The target was a winged helix-turn-helix transcriptional regulator from Sphingobacterium alkalisoli.

Target sequence: MALYLTRSKTSTIIKEGDKEGNSFSINQQAILKAITVNPRITLPELSAIVGINESNIQKNVKKLRDVGKISRVGPARGGYWKIID

Starting antibody Fv, with each chain numbered sequentially: VH: QVQLQESGPGLVKPSETLSLTCTVSGGSVSSISERWGWIRQPPGKGLEWIGSIFFGDLPVYNPSLKSRVTISVDTSKNQFSLKMNSMTAADTAVYYCARITALPDPNYPGRVLSIFDYWGQGTLVTVSS VL: QSALTQPPSVSGAPGQRVAISCTGSSAYIGDDEGAHWYQQLPRTAPKLLIYGDSNRASGVPDRFSGSQSGTSASLVITGLQPEDEADYFCQSKNEDTNPYVFGTGTKVTVL

This is the structural model for those sequences.
Amino acid sequence: MALYLTRSKTSTIIKEGDKEGNSFSINQQAILKAITVNPRITLPELSAIVGINESNIQKNVKKLRDVGKISRVGPARGGYWKIID
Amino acid sequence: QVQLQESGPGLVKPSETLSLTCTVSGGSVSSISERWGWIRQPPGKGLEWIGSIFFGDLPVYNPSLKSRVTISVDTSKNQFSLKMNSMTAADTAVYYCARITALPDPNYPGRVLSIFDYWGQGTLVTVSS
Amino acid sequence: QSALTQPPSVSGAPGQRVAISCTGSSAYIGDDEGAHWYQQLPRTAPKLLIYGDSNRASGVPDRFSGSQSGTSASLVITGLQPEDEADYFCQSKNEDTNPYVFGTGTKVTVL
């Protein structure tokens, strides 16, 4: 009887239009990982870790802020990045 | 001093999966500051970046190969690996692993240079029946 | 087609000067993107030669130099030596798509 009792559909059904692949670019994913490791990371440090120019870091950080994924807590110097779920 | 060494089979049958491993010494495959890549070169031809991995778990793939490539890390052995499905004769090449390093450009503030600074010796993979 | 185009071959006698171009769009070569150069001796892995258009890697003789103008980068070898006979590749990136792109390659023959 055990083989019938395990046939519930898995909760891992992923719709193509609803996948995480619709959310963030590879560079944005790298930025989020770097912020997770160091919430006080600076834009030059992000540039060196992610491996893209500072101007492109600024653009991607702005996009992440504009959609509400990250926010700045505290002043420009001495503050930190908060990831918003 | 970083050293990289490819290992895996030199012969693969058509339609089968290539599996290669790169063993790293003098560095860490899970470092947040380093990227680890796979590059191939068909005999007598140019270099093609296949993909890379950084943070130990964030792979980036060449769009032309993405559908059949997987790069992964084994932190306990300090290795990263390439799997490539559905091999054909066109995939016959020398396969290299390499470290990719991001450096600030001292001559252009805000510019970052991404270079392949350490390479393995390469391993020839032939796809033949 | 590669986004970075190089001449297939150049040649020179010992002591002469050869130049290798690497041409792309502004997305790959220009003020925002550095060009890098690799030397590949026969049956060996590529070795970094020049990075960031003009900086020599450690141990590279000063007869190798690089420059960039417009959407083209250039590698120059002066005082050509027999051991310079190799393949040379430029490399850059496109940060919007984040792929690493190698040039088509140039074979240098020493006559």

All structures and binding effects here are computed estimates that only experiment could confirm.

The first mutant was heavy-chain R35Q + L58E + light-chain D96Y. R35 had hydrogen-bonded to the backbone of target I49 and V50, L58 had packed against target Q29, A30 and K33, and D96 had grazed target N56. This variant was predicted to be a much weaker binder than the starting design, which remained the incumbent. It could not be placed reliably on the target, so its contacts were unknown. Shortening the arginine and putting a charge on a packing surface were both plausible causes.

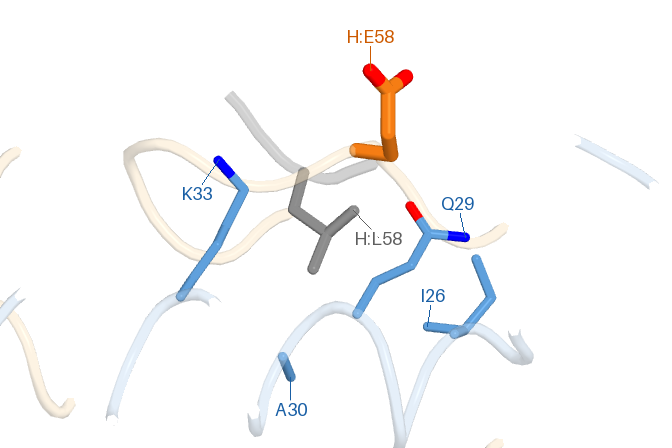
Heavy-chain L58E beside target I26, Q29, A30 and K33, with the old side chain gray, the new one orange and the target blue. Each close-up shows one of several predicted models, with close polar atoms joined by dashes; only those that persist from model to model count as bonds in the text.

Heavy-chain F55L + P59T + light-chain G34P came next. In CDR-H2, F55 had rested on target A30, K33, A34 and I49, and P59 had brushed target I26; G34 had no steady partner. The substitutions enhanced predicted affinity, and this mutant became the incumbent. L55 gave up A34 but made a backbone hydrogen bond to K33, while T59 and P34 added no contacts. In the shifted pose, heavy-chain F54 and L58 reached target I26, and heavy-chain A102 reached target A48. The smaller leucine may have let the loop settle closer, although its contribution was not isolated.

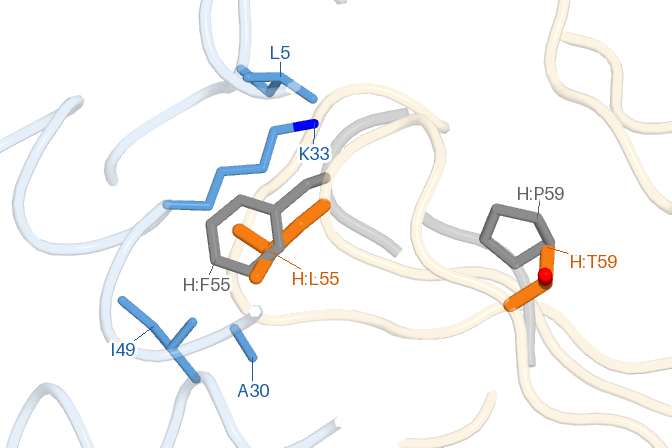
Heavy-chain F55L + P59T with target A30, K33 and I49.

Heavy-chain S30I + L55Y + D57Q altered a noncontacting serine, the new leucine and the aspartate that formed a salt bridge with target K33. The combination greatly weakened modelled binding. I30 found no partner, Y55 lay against target K33 and V37 instead of A30 and I49, and Q57 offered K33 only a hydrogen bond. Two light-chain bonds to target N27 also vanished. Extra bulk and lost charge pairing probably unsettled the fit.

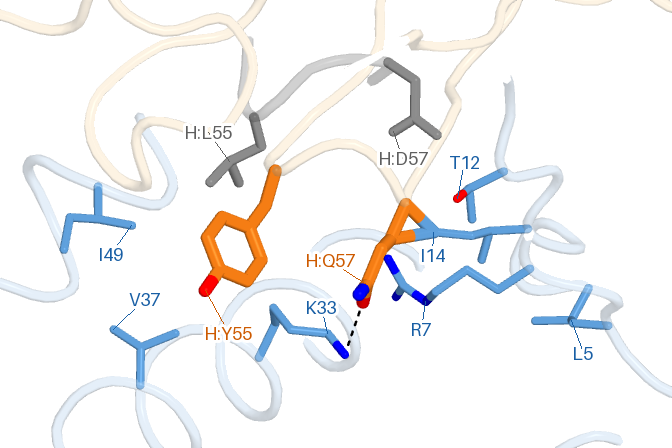
Heavy-chain L55Y + D57Q with target K33, V37 and I49.

In heavy-chain G110I + V112I + light-chain D32W, all three sites had supplied backbone hydrogen bonds: G110 to target E54, and V112 and D32 to target N53. V112 had also packed against target S47, G51 and I52. The variant was predicted to bind worse than the incumbent. I112 kept that packing and W32 leaned on N53, but all three bonds disappeared, suggesting that the larger side chains together disturbed the backbone alignment.

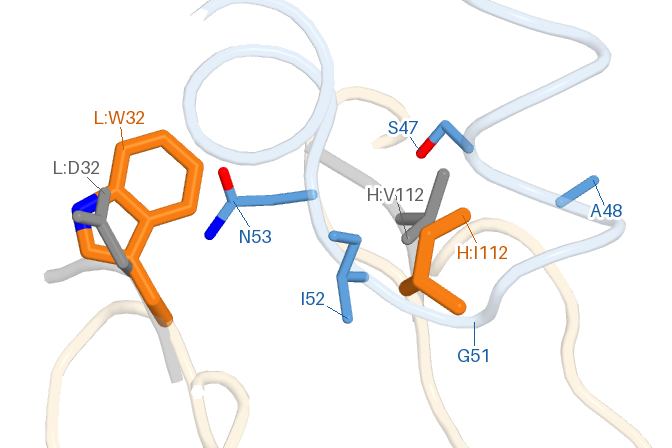
Heavy-chain V112I and light-chain D32W with target S47, G51, I52 and N53.

The next mutant was heavy-chain S30E + S114F + light-chain N98R. S30 had been free, S114 had skimmed target G51, and N98, in CDR-L3, had hydrogen-bonded to target N27 and the V50 backbone. The computed effect on binding was strongly unfavorable. E30 made a backbone bond to target L5 and F114 packed against G51, but R98 held nothing, and heavy-chain bonds to target K33 and E54 were lost. Arginine may have been too long for the asparagine's site.

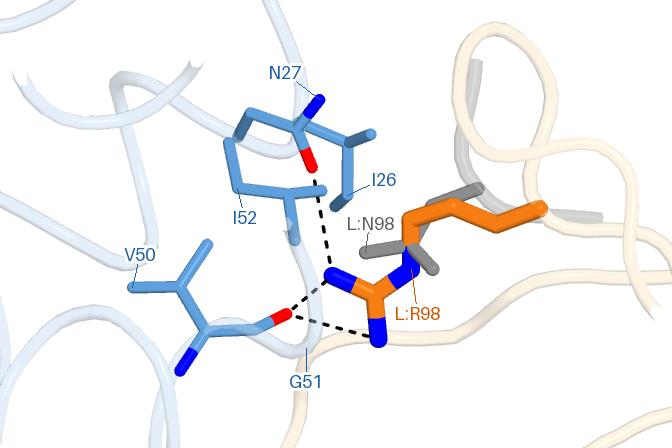
Light-chain N98R with target N27, V50 and G51.

Heavy-chain I32V was then combined with light-chain K93L + E95S. I32 had packed against target I49, and K93 had bonded to the target G51 backbone. E95 had lain against target I52 and N53 and hydrogen-bonded to target N27, N53 and N56. The set was predicted to be detrimental relative to the incumbent. V32 and L93 kept only glancing contacts, and S95 kept none, probably because serine could not span the glutamate's network.

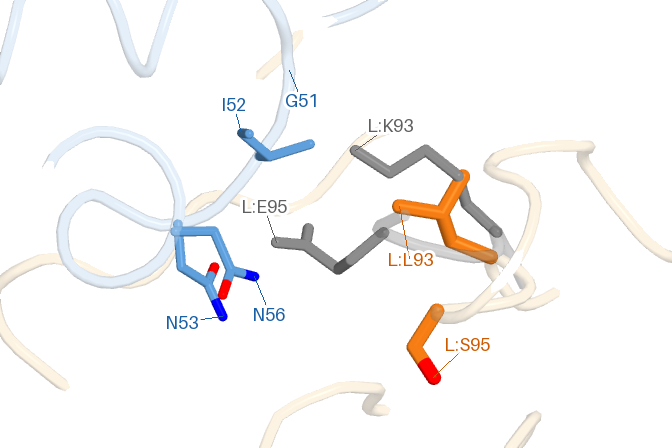
Light-chain K93L + E95S with target G51, I52, N53 and N56.

Heavy-chain S31F + D57Q + light-chain E95W changed a noncontacting serine, the partner of target K33 and the same networked glutamate. This variant was a weaker predicted binder than the incumbent. F31 stayed unengaged and Q57 merely packed against K33. W95 kept the backbone bond to target N27 and rested on target N56 but lost I52 and N53. Packing apparently could not replace the two carboxylates.

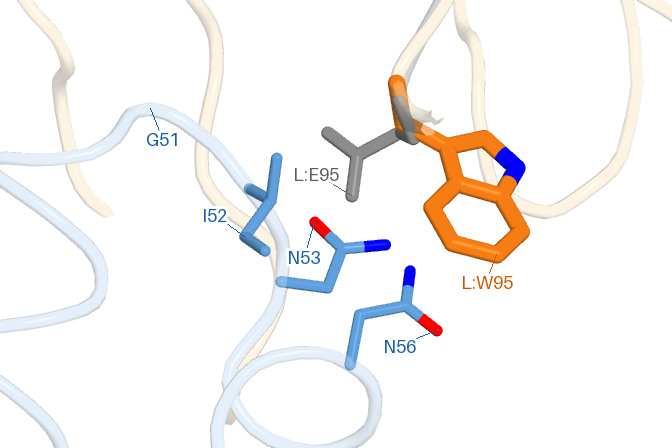
Light-chain E95W with target I52, N53 and N56.

In heavy-chain S33K + G56A + light-chain D32W, only D32 had held a steady contact, its backbone bond to target N53. The substitutions were about neutral for predicted affinity, and the incumbent was retained. K33 of the heavy chain grazed target M1 and I49, and A56 grazed target L5. W32 kept the bond and packed against N53, while heavy-chain R111 lost that residue. A backbone bond needs no particular side chain, which may explain the tolerance.

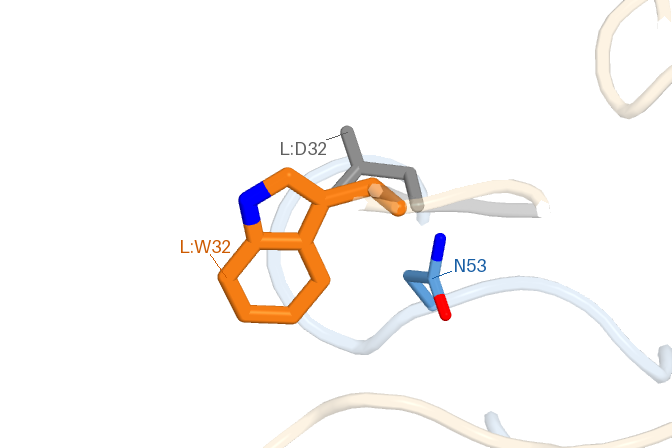
Light-chain D32W with target N53.

Heavy-chain I32T + L58S + light-chain E95L replaced the isoleucine on target I49, the leucine across target I26, Q29, A30 and K33, and the glutamate beside target N53 and N56. Together they sharply weakened predicted binding, and no trustworthy complex emerged. Two nonpolar contact residues had become polar and a hydrogen-bonding one nonpolar, so several mismatches may have accumulated.

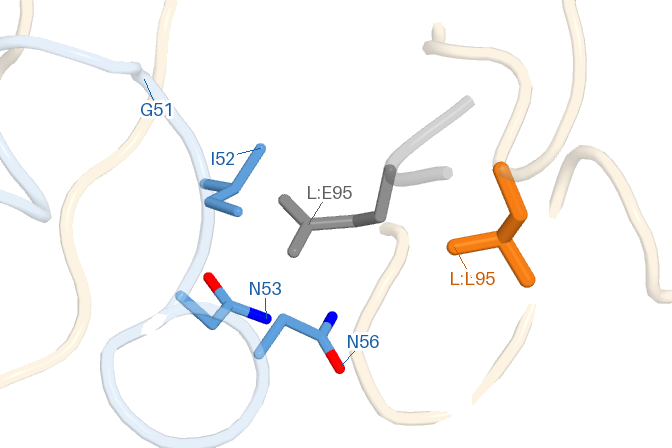
Light-chain E95L with target I52, N53 and N56.

Heavy-chain S30T + S31G + R111K involved two noncontacting serines and the CDR-H3 arginine that leaned on target N53. The variant was expected to bind about as well as the incumbent and was not adopted. T30 and G31 remained free, and K111 packed against N53, presumably because lysine offered a similarly long, flexible chain.

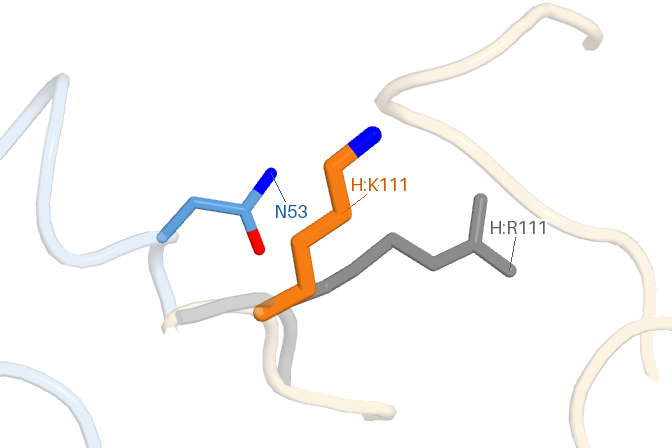
Heavy-chain R111K with target N53.

Heavy-chain S30W + D57S + G110L revisited the free serine, the salt bridge to target K33 and the backbone bond to target E54. The modelled effect on binding was unfavorable. W30 packed against and bonded to target L5, L110 kept its bond and added packing on E54, and S57 hydrogen-bonded to K33. These additions may not have repaid the lost salt bridge.

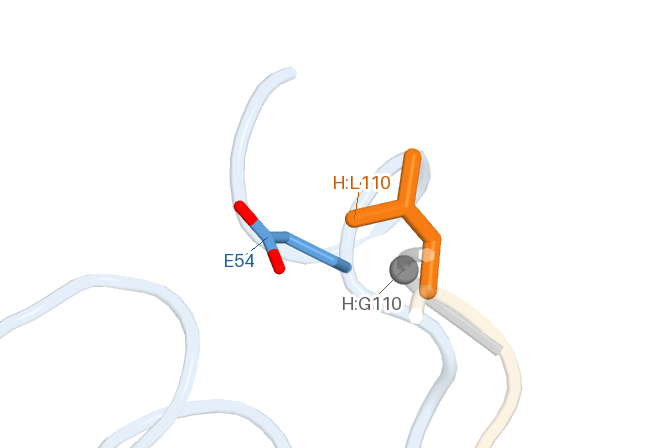
Heavy-chain G110L with target E54.

Heavy-chain S31N + S33D + V112T changed two noncontacting serines and the valine against target S47, G51 and I52. The set was predicted to be roughly neutral, leaving the incumbent in place. N31 touched nothing and D33 brushed target I49. T112 kept G51 and the backbone bond to target N53, and hydrogen-bonded to S47 and the I52 backbone. Threonine, shaped much like valine, apparently exchanged packing for polar contacts at little net cost.

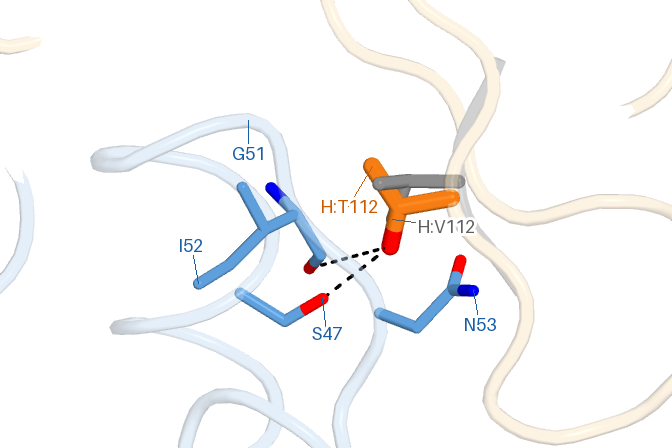
Heavy-chain V112T with target S47, G51, I52 and N53.

Heavy-chain I32Y + L55Y + light-chain N98Y put tyrosines in place of both heavy-chain residues packed against target I49 and the asparagine bonded to target N27 and V50. This variant was computed to be a far weaker binder than the incumbent. Y32 only skimmed target V37, Y55 kept target K33 and I49 but lost A30 and its backbone bond, and Y98 disengaged. The rings were probably too large for these sites.

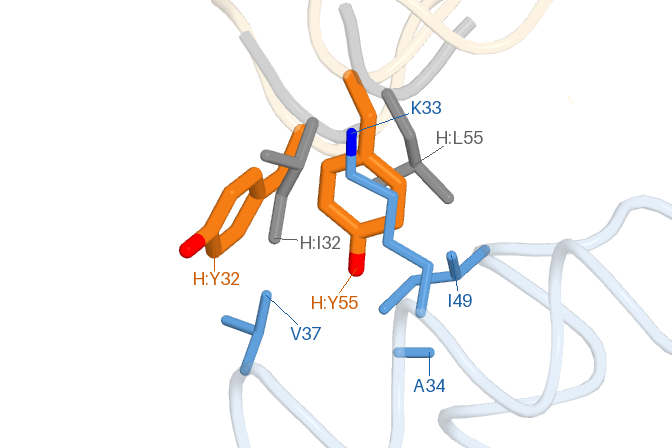
Heavy-chain I32Y + L55Y with target K33, V37 and I49.

In heavy-chain F54L + R111W + light-chain N98G, F54 had covered target I26 and A30, R111 had leaned on target N53, and N98 had bridged target N27 and V50. The substitutions greatly reduced predicted affinity. W111 still packed against N53, but L54 and G98 made no steady contact, and heavy-chain L58 left I26. The shorter side chains probably removed support on that target helix.

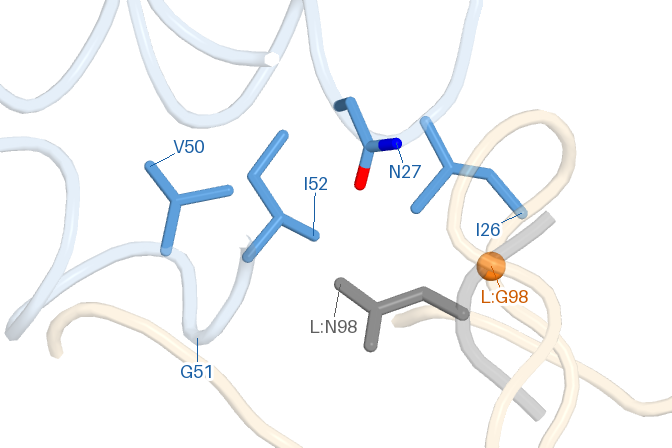
Light-chain N98G with target I26, N27 and V50.

Heavy-chain S30G + I32V + G56N altered two noncontacting positions and the isoleucine on target I49. It had no clear effect on predicted binding, and the incumbent stood. G30 and N56 of the heavy chain stayed free, while V32 still packed against I49. Valine thus seemed adequate, pointing to the light-chain substitutions as the likelier problem in the earlier I32V mutant.

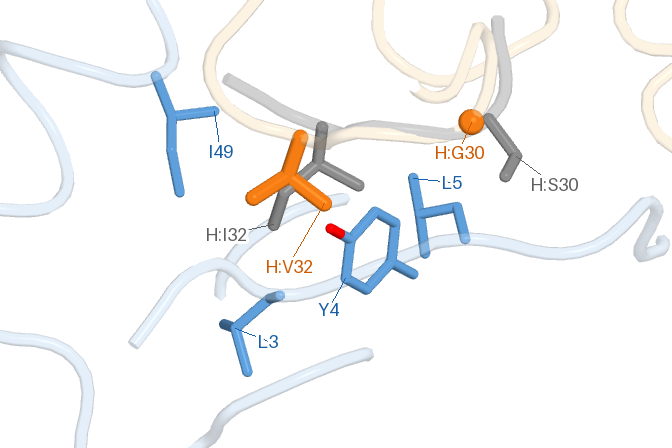
Heavy-chain S30G + I32V with target L5 and I49.

Heavy-chain I32L + light-chain K93F + P99I changed the same isoleucine, the lysine bonded to the target G51 backbone and a noncontacting proline. The variant was predicted to bind better and became the incumbent. L32 kept target I49, F93 packed against target I52, and I99 remained free. Light-chain E95 gained another bond to target N53 and light-chain N98 reached target I26, although some contacts with target S47, A48 and N53 lapsed. Covering nonpolar I52 with a ring may have helped, but no substitution was tested alone.

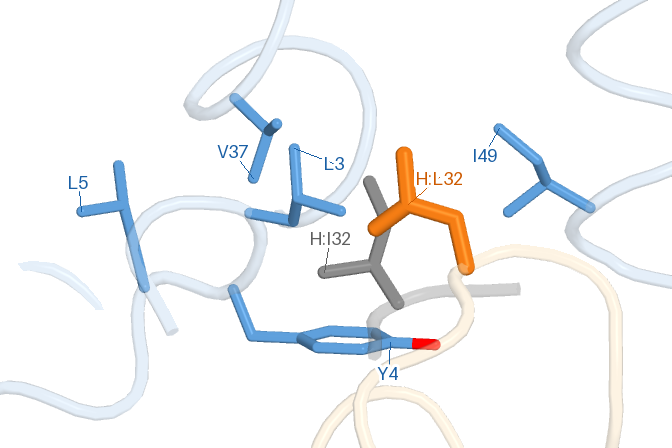
Heavy-chain I32L with target V37 and I49.

Heavy-chain F54I + V112I + light-chain F93K replaced the rings on target I26 and A30 and on target I52, along with the valine bonded to target N53. The computed effect on binding was unfavorable. I54 made only glancing contacts, I112 kept the bond and added target S47, and K93 returned to the target G51 backbone. Heavy-chain L32 also left target I49. Losing both aromatic surfaces was the likely cost.

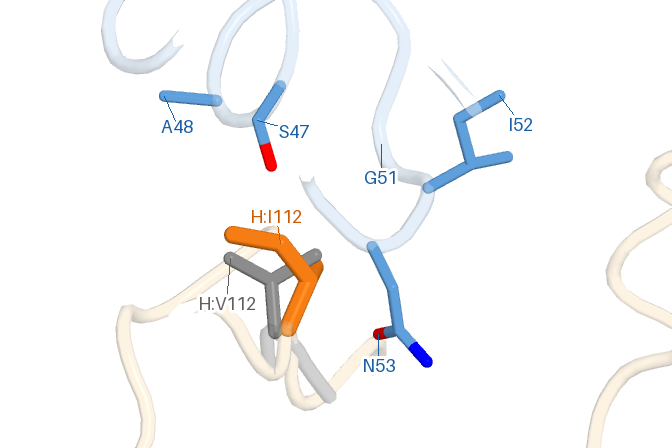
Heavy-chain V112I with target S47, G51, I52 and N53.

The best design carried heavy-chain I32L + F55L + P59T and light-chain G34P + K93F + P99I. It had a confidently modelled interface and was predicted to bind far better than the starting antibody.

Final sequence: VH: QVQLQESGPGLVKPSETLSLTCTVSGGSVSSLSERWGWIRQPPGKGLEWIGSIFLGDLTVYNPSLKSRVTISVDTSKNQFSLKMNSMTAADTAVYYCARITALPDPNYPGRVLSIFDYWGQGTLVTVSS VL: QSALTQPPSVSGAPGQRVAISCTGSSAYIGDDEPAHWYQQLPRTAPKLLIYGDSNRASGVPDRFSGSQSGTSASLVITGLQPEDEADYFCQSFNEDTNIYVFGTGTKVTVL

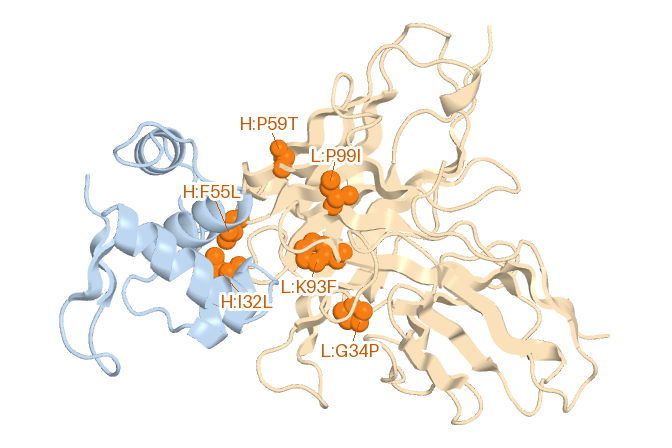
The final complex, with the target pale blue, the antibody pale orange and side chains differing from the start as orange spheres.

Because substitutions came in groups, the preferences at single positions remained inferences. Against target I26, A30, K33 and I49, the predictions favored a close nonpolar fit: heavy-chain F54, L55, L58 and V60, with a modest aliphatic residue at heavy-chain 32. Target K33 was best paired with the negative charge of heavy-chain D57.

Around target V50 to N56, the predictions favored hydrogen bonds from heavy-chain R35, the backbones of heavy-chain G110 and V112, and light-chain E95, with light-chain F93 covering target I52. Light-chain N98 supplied a compact amide for target N27. Lysine at heavy-chain 111 and threonine at 112 appeared tolerable.

The predictions argued against tyrosine at heavy-chain 32 or 55, smaller residues at 54, polar ones at 58, bulk at 110 or 112, loss of either carboxylate at heavy-chain 57 or light-chain 95, and replacement of light-chain N98. New contacts at the edge of the site did not appear to make up for disturbing this core.